Engineer: The target is a bacterial methylated-DNA-[protein]-cysteine S-methyltransferase DNA binding domain-containing protein: MSWDPVFRLVQRIPRGRVLTYGALAKALRLPGGARSAGRAMAATPSGKGIPWHRVVGEHGKILIREPYASLQRRLLESEGITIIESRADLKRHLWKPSKKSPPKYRTPKKRIQR

The starting binder is a nanobody: QVQLVESGGGLVQAGGSLRLSCAASGSTFSNRDRGWYRQAPGKERELVAAIIKVYNMTYYADSVKGRFTISRDNAKNTVYLQMNSLKPEDTAVYYCAALLRGFLLRYWGQGTQVTVSS

A model of the two together, with the target as the first chain:
């Protein structure tokens, strides 16, 4: 299974905002739901700038194990997100991805475009 | 094939110091995050310290903060755990590991015994 669609959506999460594993899975209709989203986040490539830390559990919970739980906390706090009892404040920081139709397929290649 | 080899354990009096080493064979571990775990008899293995290279971050369990220091020598592919102000409660087998984010540790060393006498 390719996780590229998951990585592309996660890359759109703005600094200072978060999404839940469940919402990520729902937006992409992932087979296996939030569990599949969790596997995708664990599979993020190192050094590619994919903001896996902006994906949290239900009610804002940091679900991954140490030392990466502490890393996620530090990264989120550096973006202005308060973490209390291992939870991000979803009332303030939840990101809602836009519900856009998929782009229509593109015109043939021979056209000059911006 | 990759191996992690711990060394530097021993018997030491409370208040003393030890330095553990963890050498890794194989180039694939030179860029991986590394950690030190310990397991006392009858207890679960616990994370003591870790170094996360990409984010230039170190992690310490609360029980060892200020006393233990993890460091890395990339040229020797070796990670160290400097343990100062040792307490009898630090007595355990110490293991190093190559870490993966949020999931199973892929490789463990054989462990080195640290015994702190009162």
């Amino acid at each position: 299974m390719s996780w590229d669609p998951v990585f592309r959506l996660v890359q759109r999460i703005p600094r200072g905002r978060v999404l839940t594993y469940g919402a990520l899975a729902k937006a992409l209709r992932l087979p296996g739901g939030a569990r599949s989203a969790g596997r995708a986040m664990a599979a993020t490539p190192s050094g590619k700038g994919i903001p896996w830390h902006r994906v949290v559990g239900e009610h804002g919970k940091i679900l991954i194990r140490e030392p990466y739980a502490s890393l996620q906390r530090r990264l989120l706090e550096s973006e202005g997100i308060t973490i209390i009892e291992s939870r991000a404040d979803l009332k303030r920081h939840l990101w809602k991805p836009s519900k856009k139709s998929p782009p229509k397929y593109r015109t043939p290649k021979k056209r000059i475009q911006r | 094939q990759v191996q992690l080899v711990e060394s530097g354990g021993g018997l030491v009096q409370a208040g003393g110091s030890l330095r553990l080493s963890c050498a890794a064979s194989g180039s694939t571990f030179s860029n991986r995050d590394r950690g030190w775990y310990r397991q006392a008899p009858g207890k679960e293995r616990e994370l003591v310290a870790a170094i996360i290279k990409v984010y230039n971050m170190t992690y310490y369990a609360d029980s060892v903060k200020g006393r233990f220091t993890i460091s890395r020598d990339n040229a020797k592919n070796t990670v160290y755990l400097q343990m100062n102000s040792l307490k009898p409660e630090d007595t355990a087998v110490y293991y190093c590991a190559a870490l993966l984010r949020g999931f199973l540790l892929r490789y463990w060393g054989q462990g080195t015994q640290v015994t702190v006498s009162s």

How does it sit?

Analyst: It centres on target Pro67, Tyr68 and Leu71. Binder Leu47, Ala50, Ile52, Tyr59 and Leu99 surround the proline, while Tyr55 and Met57 meet the leucine. Binder Asp33 hydrogen-bonds to target Tyr68, and binder Arg101 to the backbone of target Met41. Numbering is sequential along each chain. All structures and binding effects here are computed, not measured.

Engineer: Up, down or flat: how does Ile52 to Leu in CDR2, with Phe103 to Arg in CDR3, affect binding?

Analyst: Up, by prediction, and this becomes the baseline. Leu52 keeps the contacts with target Pro67, Tyr68 and Leu71, while Arg103 only grazes target Ala42, where phenylalanine packed. Neither mutation can take sole credit.

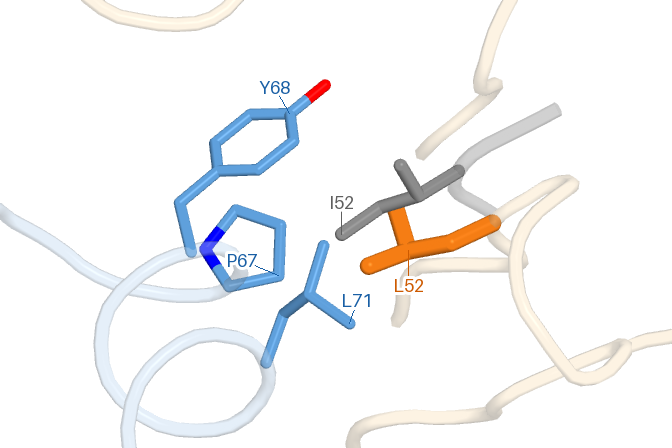
Ile52 to Leu beside target Pro67, Tyr68 and Leu71, with the old side chain gray, the new one orange and target residues blue. Here and below, any dashes link polar atoms that lie close in one sampled model; the text goes by what most predictions agree on, which may be fewer bonds.

Engineer: Would I regret ordering Ala50 to Val in CDR2?

Analyst: Probably; predicted binding gets much worse. Alanine rests against target Pro67, and valine leaves the complex without a reliable placement. There may be no room for branching.

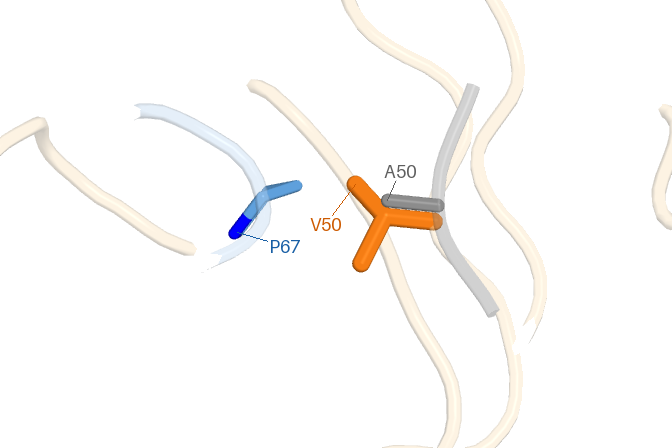
Ala50 to Val beside target Pro67.

Engineer: Does Leu104 to Glu in CDR3 make a weaker or stronger partner?

Analyst: Neither, by prediction, so the baseline stays. Leucine only brushes target Arg65, and glutamate finds no lasting contact despite its opposite charge.

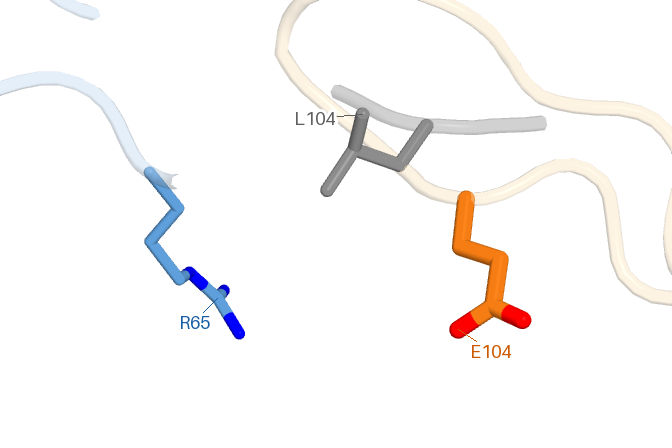
Leu104 to Glu near target Arg65.

Engineer: Suppose someone changes Tyr55 to Leu in CDR2. Is that an upgrade?

Analyst: Yes, a predicted upgrade, and it is carried forward. The baseline's tyrosine lies against target Arg74 and Leu75, whereas leucine meets Leu71 and Leu75. A fully nonpolar side chain plausibly suits these helix leucines.

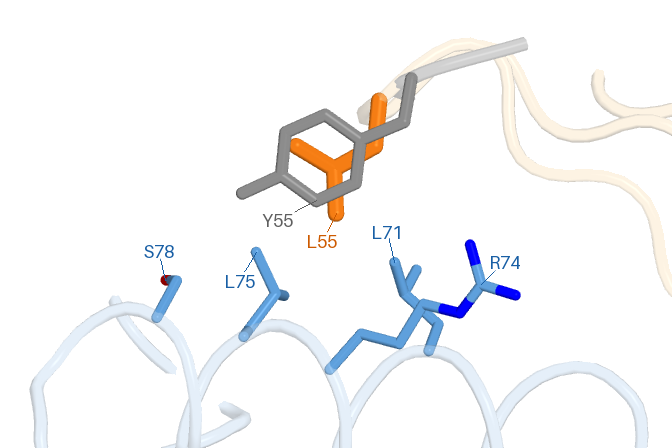
Tyr55 to Leu beside target Leu71, Arg74 and Leu75.

Engineer: Up, down or flat for Leu99 to Ile in CDR3?

Analyst: Flat, as modelled, so Leu99 stays. Both touch target Pro67, and isoleucine trades packing against target Tyr68 for a backbone hydrogen bond to it, perhaps an even exchange.

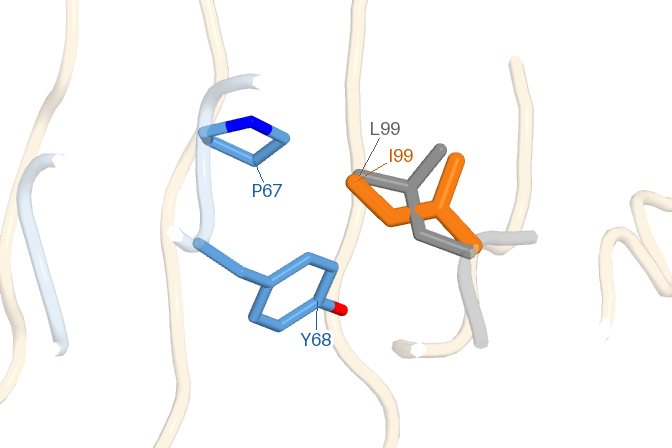
Leu99 to Ile beside target Pro67 and Tyr68.

Engineer: Is Ala50 to Leu with Tyr59 to Phe, both in CDR2, an order I'd regret?

Analyst: Probably; expected binding falls sharply. Both original residues touch target Pro67, and the tyrosine also meets Glu66, but the variant has no dependable fit. Given the valine trial, crowding at position 50 is the likelier cause.

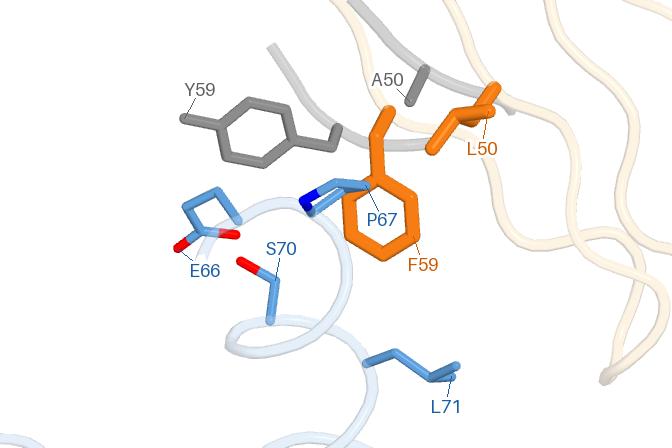
Ala50 to Leu and Tyr59 to Phe near target Glu66, Pro67, Ser70 and Leu71.

Engineer: Is the Tyr59 to Arg variant weaker or stronger?

Analyst: Weaker, the prediction suggests. Arginine keeps the packing against target Glu66 and Pro67, adding a salt bridge to Glu66 and a hydrogen bond to Ser70, while binder Leu55 loses target Leu71. The polar bonds may not repay the cost of pulling water off a charge.

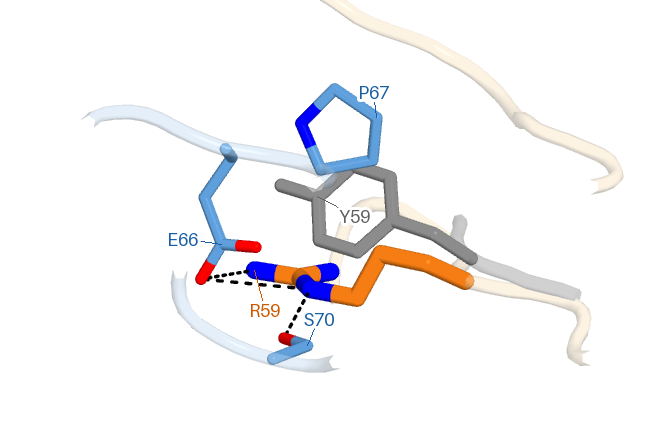
Tyr59 to Arg beside target Glu66, Pro67 and Ser70.

Engineer: Would Leu55 to Ala be an upgrade?

Analyst: No, a computed downgrade. Leucine reaches target Leu71 and Leu75, while alanine holds no steady contact, presumably because it is too short.

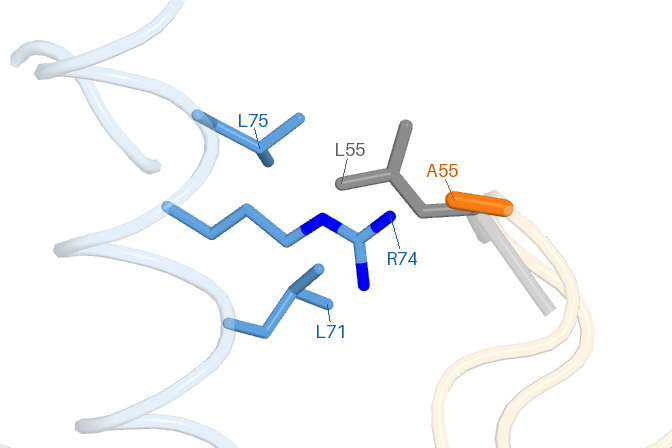
Leu55 to Ala near target Leu71, Arg74 and Leu75.

Engineer: And Leu52 to Asp, with Leu100 to Tyr in CDR3: up, down or flat?

Analyst: Far down, by prediction. Leu52 nestles among target Pro67, Tyr68 and Leu71, while binder Leu100 only skims Tyr68. The variant cannot be placed reliably. A charge in that nonpolar patch is the likely trouble, though this trial does not separate the mutations.

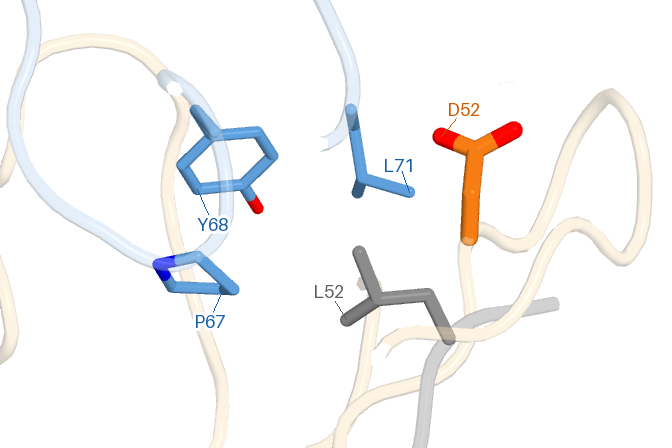
Leu52 to Asp near target Pro67, Tyr68 and Leu71.

Engineer: Would I regret ordering Leu55 to Trp?

Analyst: Not really; predicted binding is about unchanged, so leucine stays. Tryptophan keeps target Leu75 and exchanges Leu71 for Arg74. Tyrosine has those same partners yet fares worse than leucine, so hydrophobic bulk may matter more than the exact contacts.

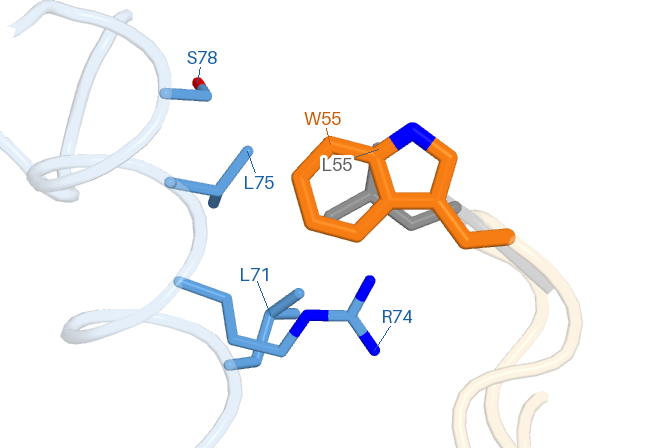
Leu55 to Trp beside target Leu71, Arg74 and Leu75.

Engineer: Does Val54 to Leu with Met57 to Phe, both in CDR2, give a weaker or stronger partner?

Analyst: Stronger, as modelled, and both join the baseline. Phe57 covers target Ser70, Leu71 and Arg74, just as methionine does. Leu54 keeps target Leu71 but gives up Leu75, and binder Leu55 loses target Leu71. The contacts don't explain the gain. A rigid ring may fit the helix more snugly, but either mutation could be responsible.

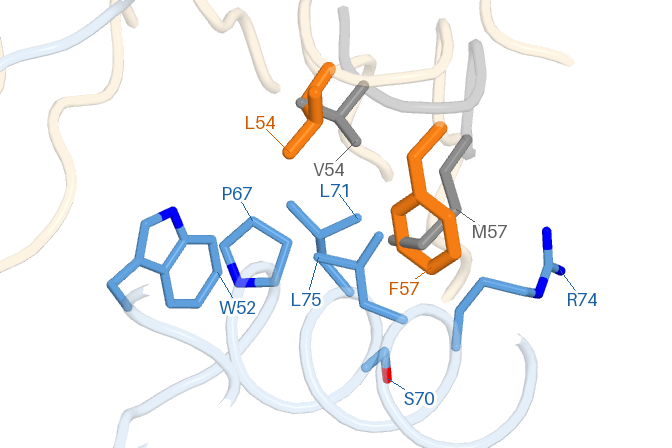
Val54 to Leu and Met57 to Phe beside target Ser70, Leu71, Arg74 and Leu75.

Engineer: Suppose someone changes Leu100 to Arg. Would that be an upgrade?

Analyst: No, more of a wash in the prediction, and Leu100 stays. Either side chain makes only glancing contact with target Tyr68, so a charge here can probably remain in water.

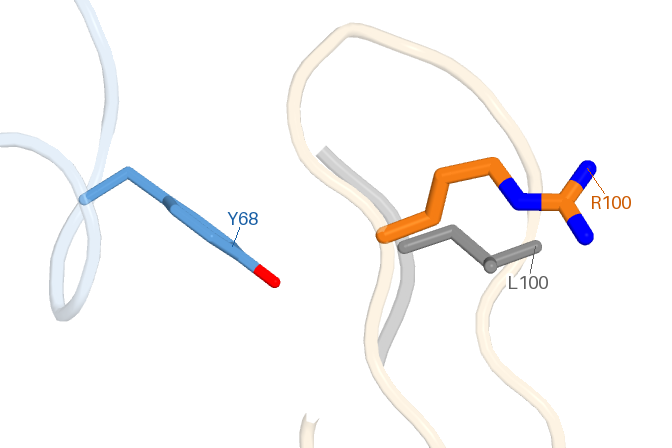
Leu100 to Arg near target Tyr68.

Engineer: Up, down or flat for Asp33 to Leu in CDR1, with Arg101 to Met in CDR3?

Analyst: Steeply down, as computed. Leu33 lies against target Pro67 and Tyr68 but lacks aspartate's hydrogen bond to the tyrosine. Met101 still meets target Trp52 and Tyr68, without arginine's bonds to the Met41 backbone and Thr44. Binder Leu52 also loses target Pro67 and Tyr68, and binder Leu54 loses target Leu71. New backbone hydrogen bonds to target Arg74 and Tyr68 apparently cannot offset the loosened centre.

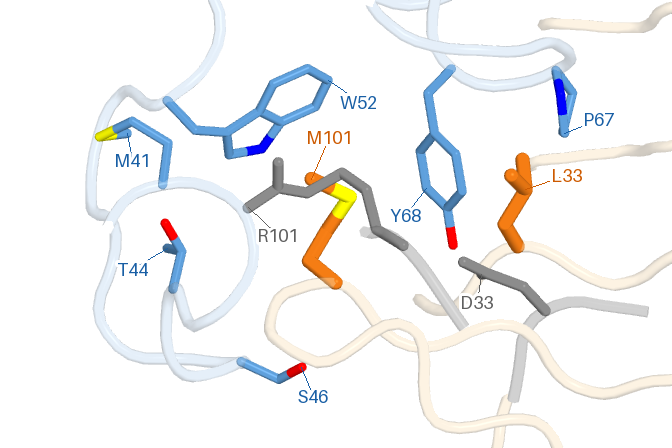
Asp33 to Leu and Arg101 to Met near target Met41, Thr44, Trp52, Pro67 and Tyr68.

Engineer: Is Arg101 to Leu with Gly102 to Phe something I'd regret ordering?

Analyst: Not really; expected binding is about the same, so the baseline holds. Leu101 keeps target Trp52 and Tyr68 but drops arginine's hydrogen bonds. Glycine hardly reaches target Ala42, whereas Phe102 presses against Met41, Ala42 and Ile64. The new packing may make up for the lost bonds, or those bonds may contribute little.

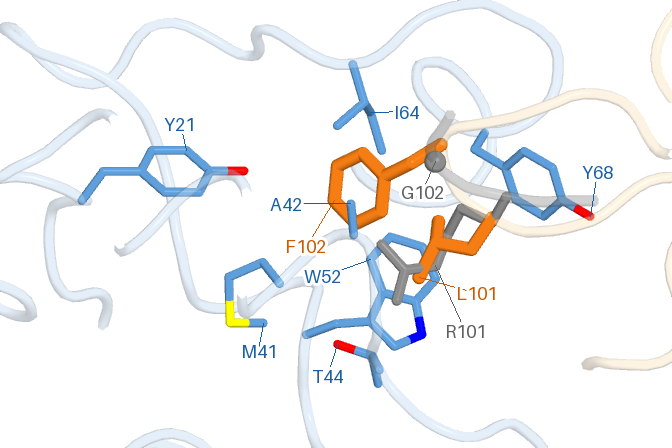
Arg101 to Leu and Gly102 to Phe near target Met41, Ala42, Trp52, Ile64 and Tyr68.

Engineer: Is the Leu52 to Lys variant weaker or stronger?

Analyst: Much weaker, the prediction suggests. Lysine retains target Leu71 but loses Pro67 and Tyr68. As in the aspartate trial, a charge seems poorly suited to this nonpolar spot.

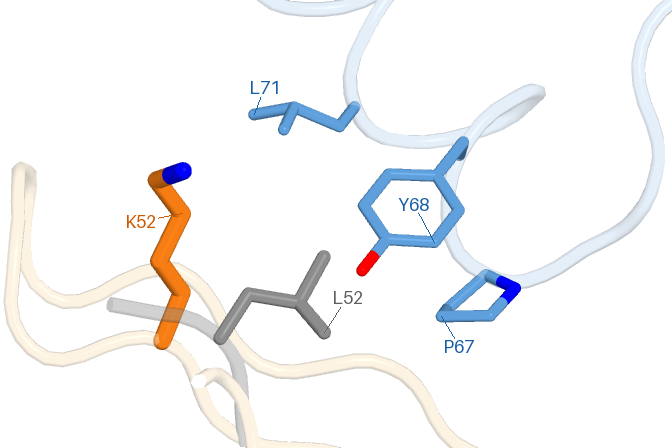
Leu52 to Lys near target Pro67, Tyr68 and Leu71.

Engineer: Would Tyr59 to Lys with Arg103 to Ile be an upgrade?

Analyst: No, a predicted downgrade. Lys59 keeps target Pro67 and hydrogen-bonds to Ser70, but it and binder Leu47 both lose target Glu66. Position 103 still only grazes target Ala42. Binder Leu104 now meets target Arg65, while binder Arg106 brings a like charge close to it. Since arginine at 59 also fares worse, replacing the ring with a positive charge is the likelier cause.

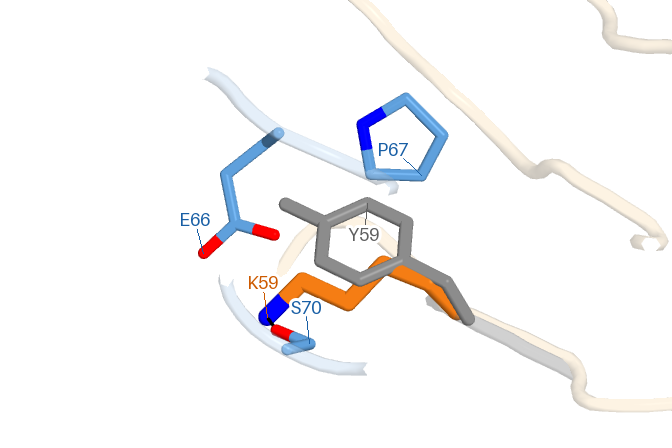
Tyr59 to Lys beside target Glu66, Pro67 and Ser70.

Engineer: Leu54 to Phe with Arg103 to Met: up, down or flat?

Analyst: Down, as modelled. Phe54 keeps target Leu71 and adds Leu75, and methionine brushes target Ala42 as arginine does. The contacts don't account for the drop. Both trials that remove Arg103 fare worse, so it may matter, but neither isolates it.

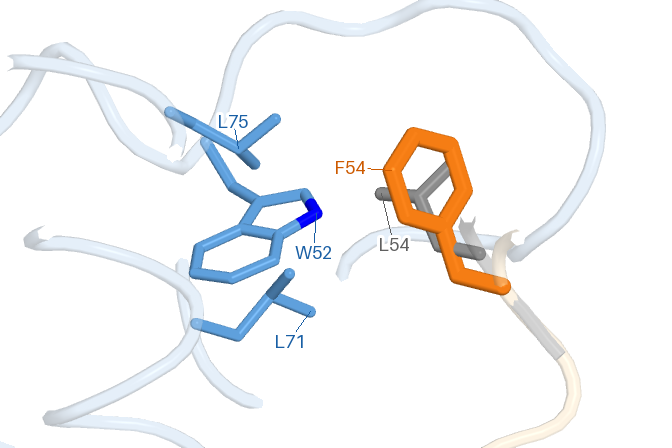
Leu54 to Phe near target Trp52, Leu71 and Leu75.

Engineer: Would I regret ordering Leu52 to Thr with Leu100 to Met?

Analyst: Not really; computed binding is roughly level, and the baseline stays. Position 100 still only skims target Tyr68. Thr52 keeps target Leu71 and loses Pro67 and Tyr68, just as lysine does. That suggests lysine's penalty comes from its charge or length more than from the missing contacts.

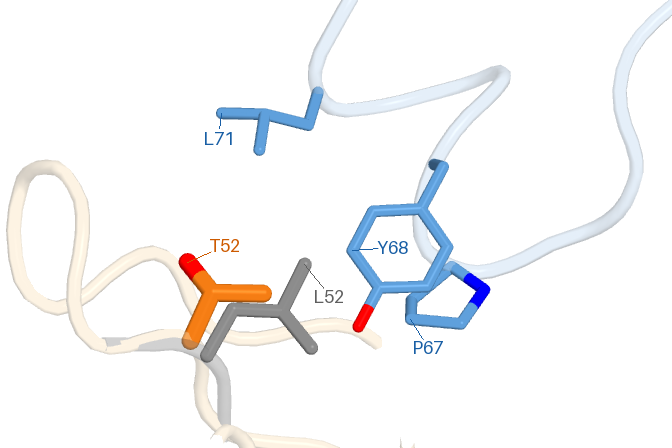
Leu52 to Thr near target Pro67, Tyr68 and Leu71.

Engineer: Which design is best overall?

Analyst: The one carrying Ile52 to Leu, Val54 to Leu, Tyr55 to Leu, Met57 to Phe and Phe103 to Arg. It is predicted to bind far better than the start, with a confidently modelled interface. Its sequence is: QVQLVESGGGLVQAGGSLRLSCAASGSTFSNRDRGWYRQAPGKERELVAAILKLLNFTYYADSVKGRFTISRDNAKNTVYLQMNSLKPEDTAVYYCAALLRGRLLRYWGQGTQVTVSS

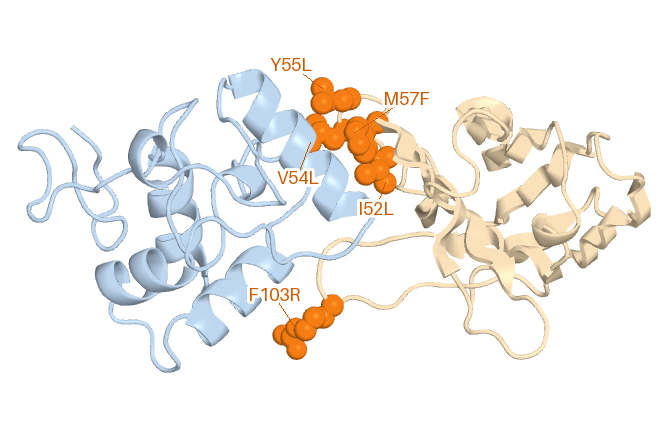
The whole final complex, with the target pale blue, the binder pale orange and side chains that differ from the start as orange spheres.

Engineer: What does this target want from a binder?

Analyst: The predictions favor a close, mostly nonpolar fit around target Pro67, Tyr68 and Leu71. On the binder, that means a small alanine at 50, an uncharged residue such as leucine at 52, tyrosine at 59, and leucine or isoleucine at 99. Along target Leu71 to Leu75, they favor leucine or tryptophan at binder position 55, with Leu54 and Phe57 as a pair.

Binder Asp33 and Arg101 supply the hydrogen bonds, and making both nonpolar is costly, although Leu101 with Phe102 is tolerated. Positions 100 and 104 look peripheral. The predictions argue against added bulk at 50, a charge at 52, a very short side chain at 55 and a positive charge at 59, even one that forms a salt bridge.